# An antibody Fv against a phage tail assembly protein

The surface covered by the binder is largely helical, with a short stretch of loop, and presents a mixture of charged, polar and nonpolar side chains. It belongs to a phage tail assembly protein from Chromobacteriaceae, and the sequence used may be just one domain. The structures and binding effects described here are all computational predictions, not measurements.

Target sequence: MSTKVIPLAFGLKIGADVHKEIEIRQALLGDMMDAENEASVTDPVTYRAALLTQITVRVGTFTGPLTVKMLRGLNPKDWRAISTAMQELENEGEDEQDSASAF

Starting Fv: VH: EVQLVESGGGLVQPGGSLRLSCAASGYTISVYIMNWVRQAPGKGLEWVGMIYVLSDVRRYNQKFKDRFTISVDKSKNTLYLQMNSLRAEDTAVYYCARLLLPFWEFDFAYWGQGTLVTVSS VL: DIQMTQSPSSLSASVGDRVTITCRASKTILFDLAWYQQKPGKAPKLLIYSADTLQSGVPSRFSGSGSGTDFTLTISSLQPEDFATYYCQQGYTVPITFGQGTKVEIK

Predicted complex (target, then binder):
């Protein structure tokens, strides 16, 4: 299962600490379903935030439960970096499938 | 490979009904948000609506109110657009479209060839 | 609803020219902006998503930029096969909306 570590230009504050990186993994169907329990897919930003909470391995040294409320403090530039990485991980799954079928 | 093939278009009189089909292959349709987009002759693109089967969510462009209904038959991997009370302004090529990612941004990476609906007396 | 306004509605250019098309959203859409190319009788083709990310298989002469409300599609060196109509589209919120299109004609 692939992971990506994303540097955060502004960082995410959790408690008293500001963390300058986040590590995420590829979403599984269960992660997508759990995110749906929190937010509708018709609100893409909130849904992506909910999905992020399901697939985050750590935020800097923080490994506890991440919530959508905690993510509300993200700078839009950091949010874009995270969103791009999430898209890249999902595309890697699609690309691997396409490569395999080219056999 | 992902393929979308629309069918069911044709000539219909005002007030009539028509059901369009979009047969999907190369993926499981219920995992992705599926969309209908239309294009009147010589005009731009217009989003009709969406369905996300996994969470049973449907949304429609308010312009169509209760005249159009989107559904999926999972056993046939097929998306449908039921159009009722058709009007001349509904004349268009109708496309089904799939997002690049299952439920991410509405980036329509895959389109069918389209099916023409003509509403005329 | 978020209105998408493209400029210009049409343009003529020569092979090799740099072409710029703009798209303005009536409200911020952050970076949730896609560009499509459509040739007569064909379905639209996704070129750019997330404002500046090139879709797989799209030539590198296409690029996108912008965020918030103002976005640009650039073709760095126009080729004969780039004759088409181009659409922007916001993917930020439903109802999904498209720009009115820009027709690019080769001189």
């Amino acid at each position: 299962m692939s992971t990506k570590v994303i540097p955060l230009a502004f960082g995410l504050k959790i408690g008293a600490d500001v963390h300058k990186e986040i590590e995420i993994r590829q979403a599984l169907l269960g992660d997508m379903m759990d995110a749906e329990n929190e937010a509708s897919v018709t609100d893409p930003v909130t849904y992506r935030a909910a999905l992020l909470t399901q697939i985050t391995v750590r935020v800097g040294t923080f490994t506890g439960p991440l919530t959508v409320k905690m993510l509300r403090g993200l700078n839009p530039k950091d949010w874009r970096a995270i969103s791009t990485a999430m898209q890249e991980l999902e595309n890697e799954g699609e690309d691997e499938q396409d490569s395999a079928s080219a056999f | 490979e992902v393929q979308l093939v629309e069918s069911g278009g044709g000539l219909v009189q005002p007030g009539g009904s028509l059901r369009l089909s979009c047969a999907a292959s190369g993926y499981t349709i219920s995992v992705y948000i599926m969309n209908w987009v239309r294009q009147a002759p010589g005009k731009g693109l217009e989003w009709v609506g969406m369905i996300y089967v996994l969470s049973d969510v449907r949304r429609y462009n308010q312009k169509f109110k209760d005249r159009f209904t989107i559904s999926v038959d999972k056993s046939k991997n097929t998306l449908y657009l039921q159009m009722n009370s058709l009007r001349a302004e509904d004349t268009a090529v109708y496309y089904c479209a799939r997002l690049l990612l299952p439920f991410w941004e509405f980036d329509f990476a895959y389109w069918g060839q389209g099916t023409l609906v003509t509403v005329s007396s | 609803d978020i209105q998408m306004t493209q400029s210009p509605s049409s343009l003529s250019a020569s092979v090799g020219d740099r072409v710029t098309i703009t798209c303005r959203a009536s409200k911020t859409i952050l970076f949730d902006l896609a560009w499509y190319q459509q040739k007569p009788g064909k379905a639209p083709k996704l070129l750019i998503y997330s404002a500046d990310t090139l879709q797989s298989g799209v030539p590198s002469r296409f690029s996108g930029s912008g965020s918030g409300t103002d976005f640009t599609l650039t073709i760095s060196s126009l080729q004969p096969e780039d004759f088409a109509t181009y659409y922007c589209q916001q993917g930020y919120t439903v109802p999904i909306t498209f720009g009115q299109g820009t027709k690019v004609e080769i001189k």

Binder residues carry the prefix H: for the heavy chain or L: for the light chain, and unprefixed residues belong to the target. Numbering is sequential along each chain and follows no antibody scheme. Each mutant is made from, and compared with, the best design so far. At first this is the starting Fv, which has no reliably predicted position on the target.

## CDR-H3 and the light-chain loops

Mutant 1, H:E105L + L:L30V, ranks worse than the start. It exchanges an acid in CDR-H3 for a hydrophobic side chain and shortens a leucine in CDR-L1. Neither design docks convincingly, so there are no contacts to explain the difference.

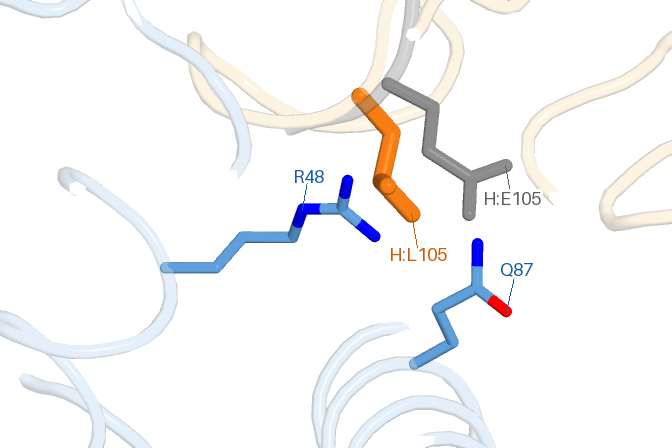
H:E105L near target R48 and Q87, with the old side chain in gray, the new one in orange and target residues in blue. Each close-up shows one of several predicted models, with close polar atoms joined by dashes; some don't hold up in repeat predictions, and the text doesn't count them.

Mutant 2, L:L30I + L:D52E, is also inferior by the score. These replacements in CDR-L1 and CDR-L2 are conservative, moving a branch point and lengthening an acid. The binding mode remains undefined, and the starting design is retained.

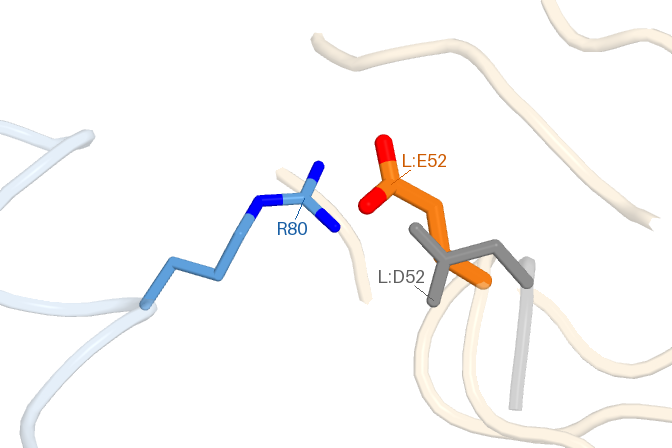
L:D52E beside target R80.

With H:W104G + H:E105Y, mutant 3 ranks far better and becomes the best design so far. A well-defined complex now appears. In CDR-H3, the backbone of H:G104 hydrogen-bonds to R48, while H:Y105 lies against R48, S83 and Q87. Removing the bulky tryptophan may let the loop approach the target, and a tyrosine ring suits the long, flat side chains of arginine and glutamine. The two contributions cannot be separated.

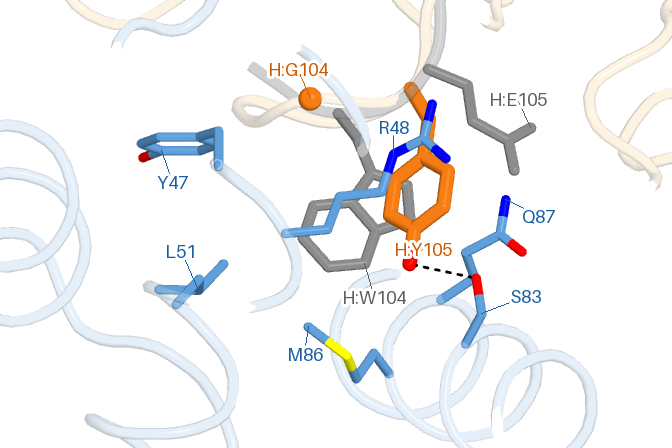
H:W104G + H:E105Y among target Y47, R48, L51, S83, M86 and Q87.

Mutant 4, H:L101I + L:D32N + L:D52W, is expected to be a far weaker binder. In its parent, H:L101 of CDR-H3 rests on Q87 and E90, and the light-chain aspartates form salt bridges, L:D32 with R48 and L:D52 with R80. The mutant can no longer be placed with confidence. Losing both negative charges opposite the arginines is a plausible cause, although the newly β-branched isoleucine may contribute.

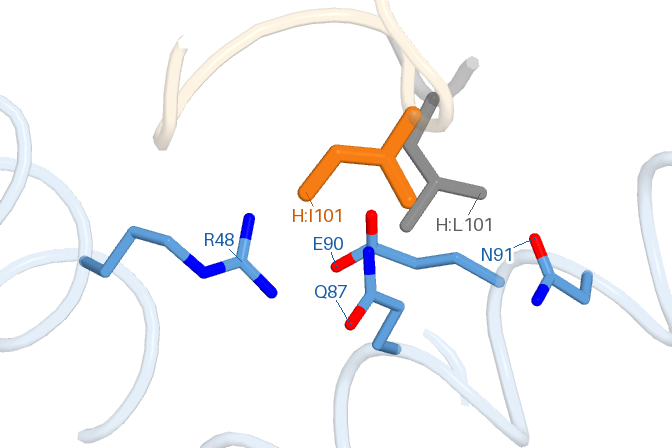
H:L101I with target R48, Q87, E90 and N91.

## CDR-H2 and the contacts around it

Predicted binding is stronger for mutant 5, H:Y52N, which is carried forward. The CDR-H2 tyrosine lies against E36 and V41. Asparagine keeps the V41 contact and hydrogen-bonds to E36, suggesting that a compact donor serves this carboxylate better than a large ring does.

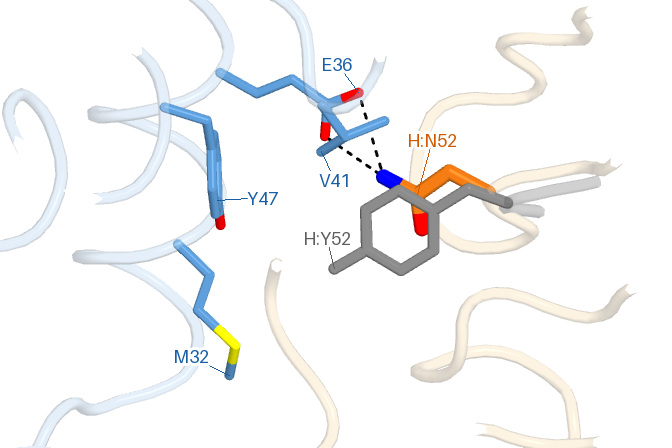
H:Y52N with target M32, E36, V41 and Y47.

Mutant 6, L:T93S, ranks about the same and is not adopted. Threonine and serine alike only graze P44 from CDR-L3, so the lost methyl group probably has little to do there.

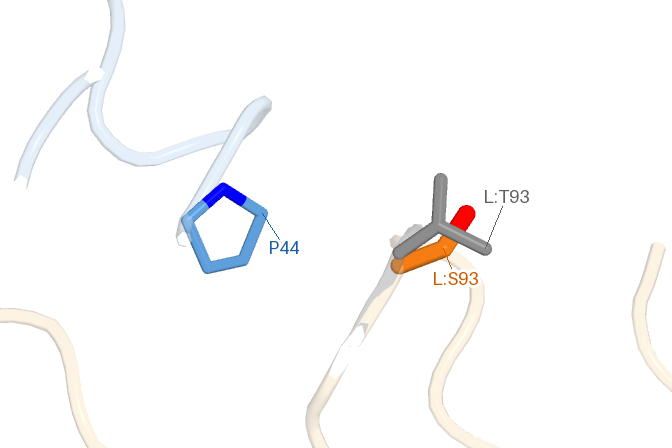
L:T93S next to target P44.

The combination H:S55E + L:F31Y in mutant 7 is computed to be strongly unfavorable. In the parent, H:S55 of CDR-H2 touches and hydrogen-bonds to E36, and L:F31 of CDR-L1 nestles against W79, R80 and S83. The mutant has no dependable binding mode. Glutamate would bring a negative charge up to E36, and the tyrosine hydroxyl might crowd the phenylalanine's site. Either or both could be responsible.

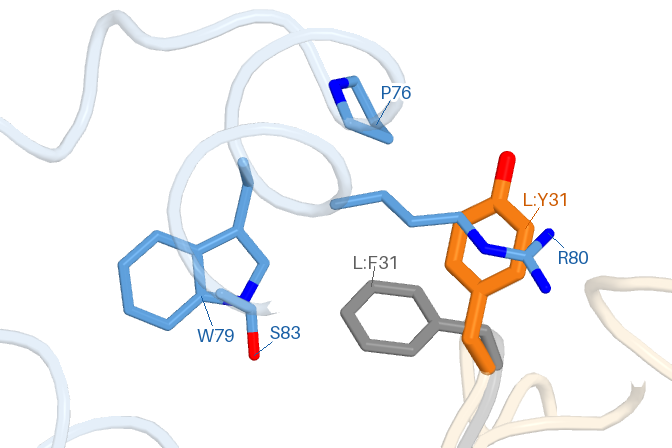
L:F31Y with target P76, W79, R80 and S83, the mutant being laid onto the earlier design's pose.

## The CDR3 loops

Mutant 8, H:F103V + L:G91R, leaves predicted binding essentially unchanged and is set aside. The contacts nevertheless shift considerably. H:F103 reaches A27, M32, L51 and E90, whereas the smaller valine sits against V41 and Y47. In CDR-L3, the backbone hydrogen bond from L:G91 to R48 gives way to an arginine that bonds to Q87 but lies near the like charge of R48.

Elsewhere, H:Y105 gains a hydrogen bond to the S83 backbone and H:D107 gains one to Q87. Against this, H:L54 leaves L29 and M33, and H:R59 loses its hydrogen bond to T42. Gains and losses appear to cancel.

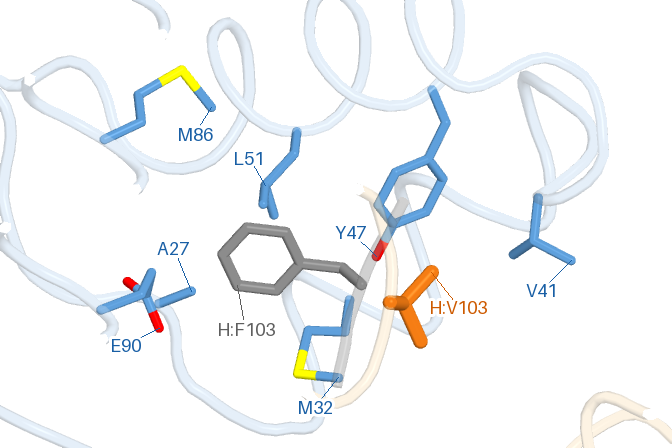
H:F103V with target A27, M32, V41, Y47, L51, M86 and E90.

Mutant 9 carries L:G91R alone and ranks worse. The arginine keeps glycine's backbone bond to R48 and adds a bond to Q87, but it again places positive charge near R48, and H:Y105 loses its packing against S83. These costs seem to outweigh the added bond. Comparison with mutant 8 suggests that H:F103V offsets the penalty, perhaps by letting CDR-H3 settle differently.

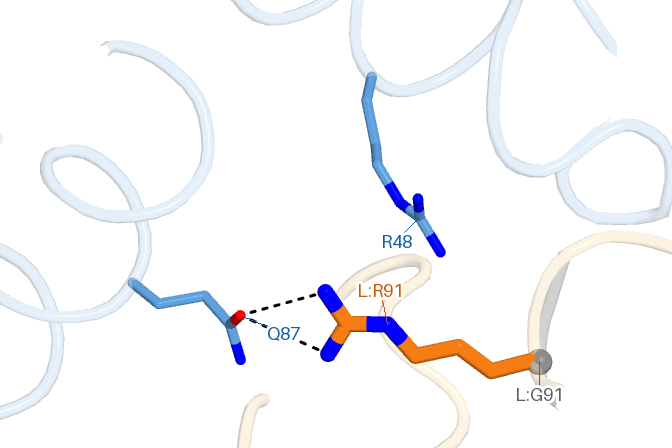
L:G91R beside target R48 and Q87.

## The CDR2 loops and their neighbors

For mutant 10, L:T53I, the computed effect is neutral, and threonine stays. This CDR-L2 residue has no persistent target contact, and isoleucine merely brushes T84, apparently burying too little surface to matter.

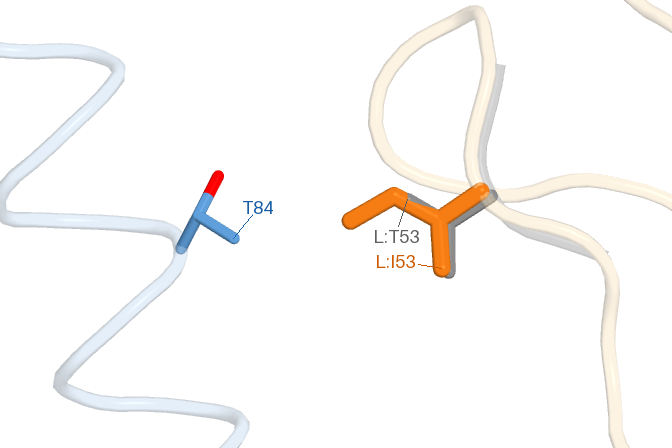
L:T53I near target T84.

Mutant 11, H:L54H, is expected to be a weaker binder. The CDR-H2 leucine covers the hydrophobic pair L29 and M33, whereas histidine lies against E36 and hydrogen-bonds to it. Since H:N52 and H:S55 already engage E36, a further polar partner is probably poor compensation for the lost nonpolar contact.

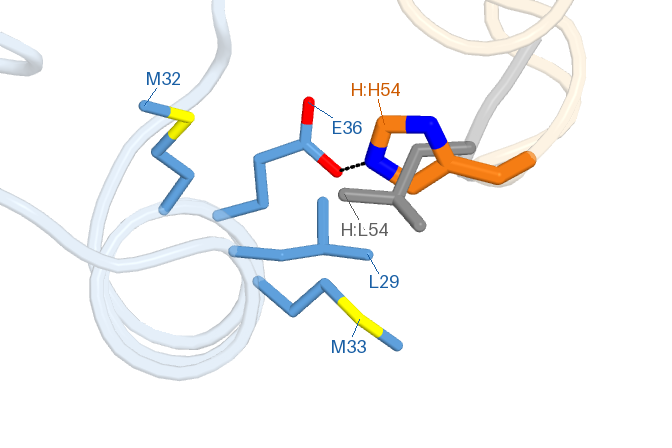
H:L54H with target L29, M32, M33 and E36.

Mutant 12, H:S55D + H:L101W + L:F31Y, is far inferior by the score. The parent's serine bond to E36, leucine contact with Q87 and E90, and phenylalanine contact with W79, R80 and S83 are all altered, and no credible complex results. Like mutant 7, it combines an acid facing E36 with L:F31Y, so those two effects remain entangled. The bulk of tryptophan is another possible cause.

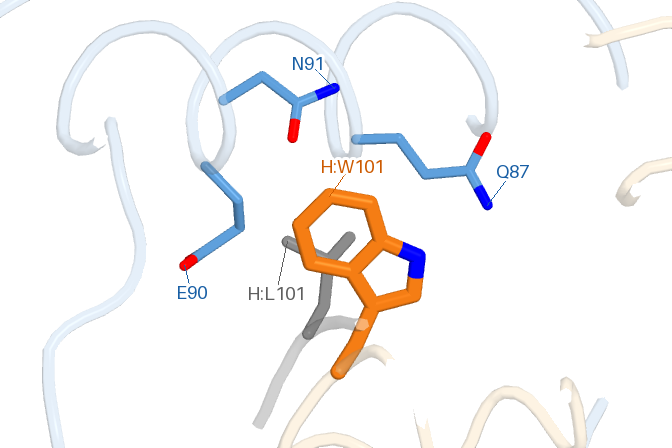
H:L101W with target Q87, E90 and N91.

Predicted binding is far weaker for mutant 13, L:S50E. The CDR-L2 serine makes a backbone hydrogen bond involving R80 and also bonds to Q87. With glutamate, the docking becomes uncertain. Although an acid might seem a good match for the nearby R80, the position probably lacks room for a longer, charged side chain.

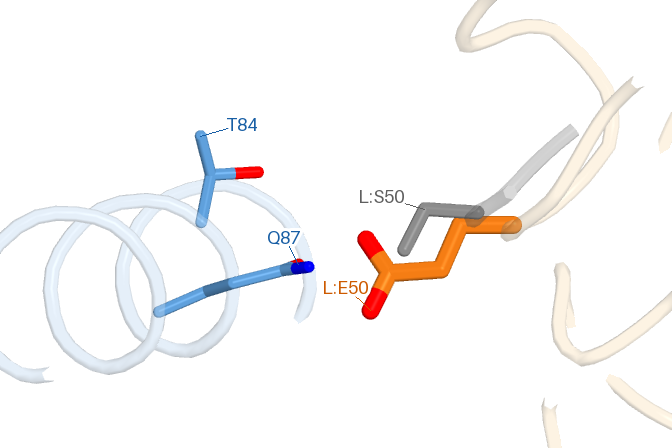
L:S50E with target T84 and Q87.

## The helical face from Q87 to N91

Mutant 14, H:L101N + H:F103V + L:G91R, is computed to be favorable and becomes the best design so far. Where leucine only rests on Q87 and E90, H:N101 hydrogen-bonds to Q87, E90 and N91 while still lying against Q87. As in mutant 8, H:V103 moves to V41 and Y47, and L:R91 trades the backbone bond to R48 for a bond to Q87, with its charge close to R48. H:Y105 bonds to the S83 backbone instead of packing on that residue, H:D107 bonds to Q87, H:V57 gains contact with V41, and H:L54 loses M33.

Only H:L101N distinguishes this design from the neutral mutant 8, so the asparagine appears to supply the gain in this background. Its amide can both donate and accept hydrogen bonds, which suits so polar a surface.

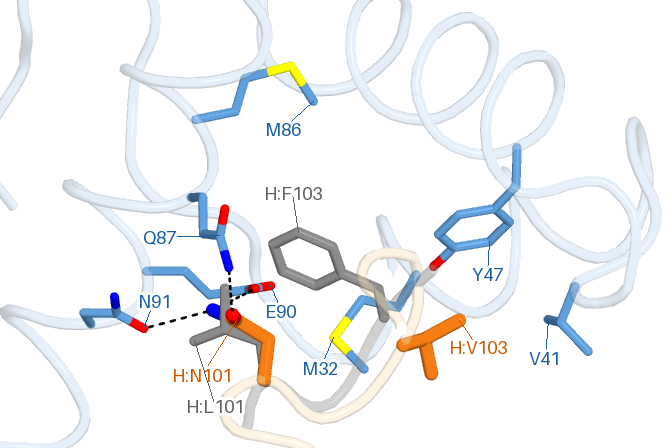
H:F103V + H:L101N with target M32, V41, Y47, M86, Q87, E90 and N91.

Mutant 15, H:N52M + H:N101Y + L:T53H, ranks worse than mutant 14. Methionine keeps the V41 contact but gives up the hydrogen bond to E36. Tyrosine lies on E90 and N91 and bonds to the E90 backbone, replacing asparagine's polar network. L:H53, unlike threonine, reaches the target, touching T84 and bonding to E88, while L:S50 loses its bond to Q87. The lost hydrogen bonds probably outweigh the new contacts, but no single replacement can be blamed.

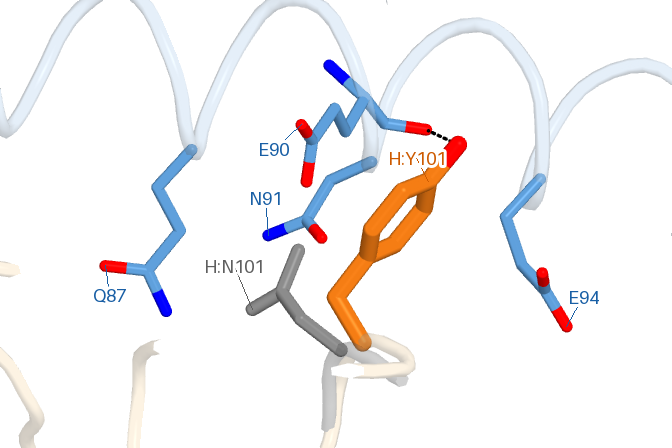
H:N101Y with target Q87, E90, N91 and E94.

## The resulting interface

The best design overall is mutant 14, which carries H:Y52N + H:L101N + H:F103V + H:W104G + H:E105Y + L:G91R. It ranks far better than the start, and its interface is predicted with confidence.

Its sequence is: VH: EVQLVESGGGLVQPGGSLRLSCAASGYTISVYIMNWVRQAPGKGLEWVGMINVLSDVRRYNQKFKDRFTISVDKSKNTLYLQMNSLRAEDTAVYYCARLLNPVGYFDFAYWGQGTLVTVSS VL: DIQMTQSPSSLSASVGDRVTITCRASKTILFDLAWYQQKPGKAPKLLIYSADTLQSGVPSRFSGSGSGTDFTLTISSLQPEDFATYYCQQRYTVPITFGQGTKVEIK

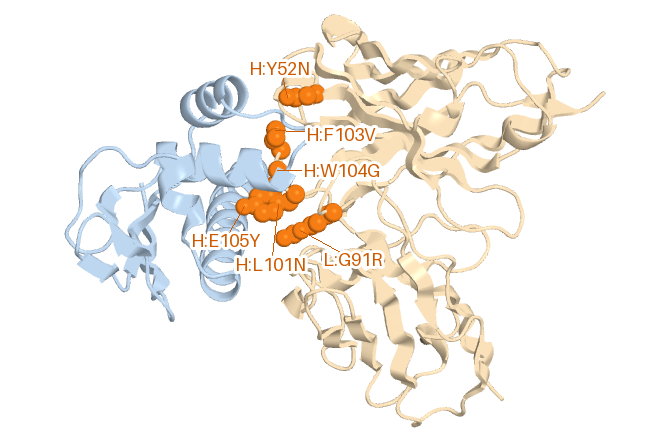
The whole final complex, with the target in pale blue, the binder in pale orange and the side chains that differ from the start as orange spheres.

## What the target asks of a binder

The predictions favor a CDR-H3 with glycine at H:104 and tyrosine at H:105, a pair that engages R48, S83 and Q87 and accompanies the largest gain. They also favor compact hydrogen-bonding side chains opposite the polar patches: asparagine at H:101 for Q87, E90 and N91, asparagine at H:52 and serine at H:55 for E36, and serine at L:50 for Q87.

In the modelled complex, the target's charges are met by L:D32 at R48, L:D52 at R80 and H:R98 at E94, although none is tested alone. Nonpolar contact comes from H:L54 on L29, H:V103 on V41 and Y47, and L:F31 against W79, R80 and S83. The peripheral positions L:53 and L:93 tolerate modest changes.

The predictions argue against glutamate at L:50, histidine at H:54, and arginine at L:91 without the accompanying CDR-H3 replacements. On the less certain evidence of combined replacements, they also discourage removing the light-chain aspartates, placing an acid at H:55, adding a hydroxyl to L:F31, or putting a large aromatic side chain at H:101.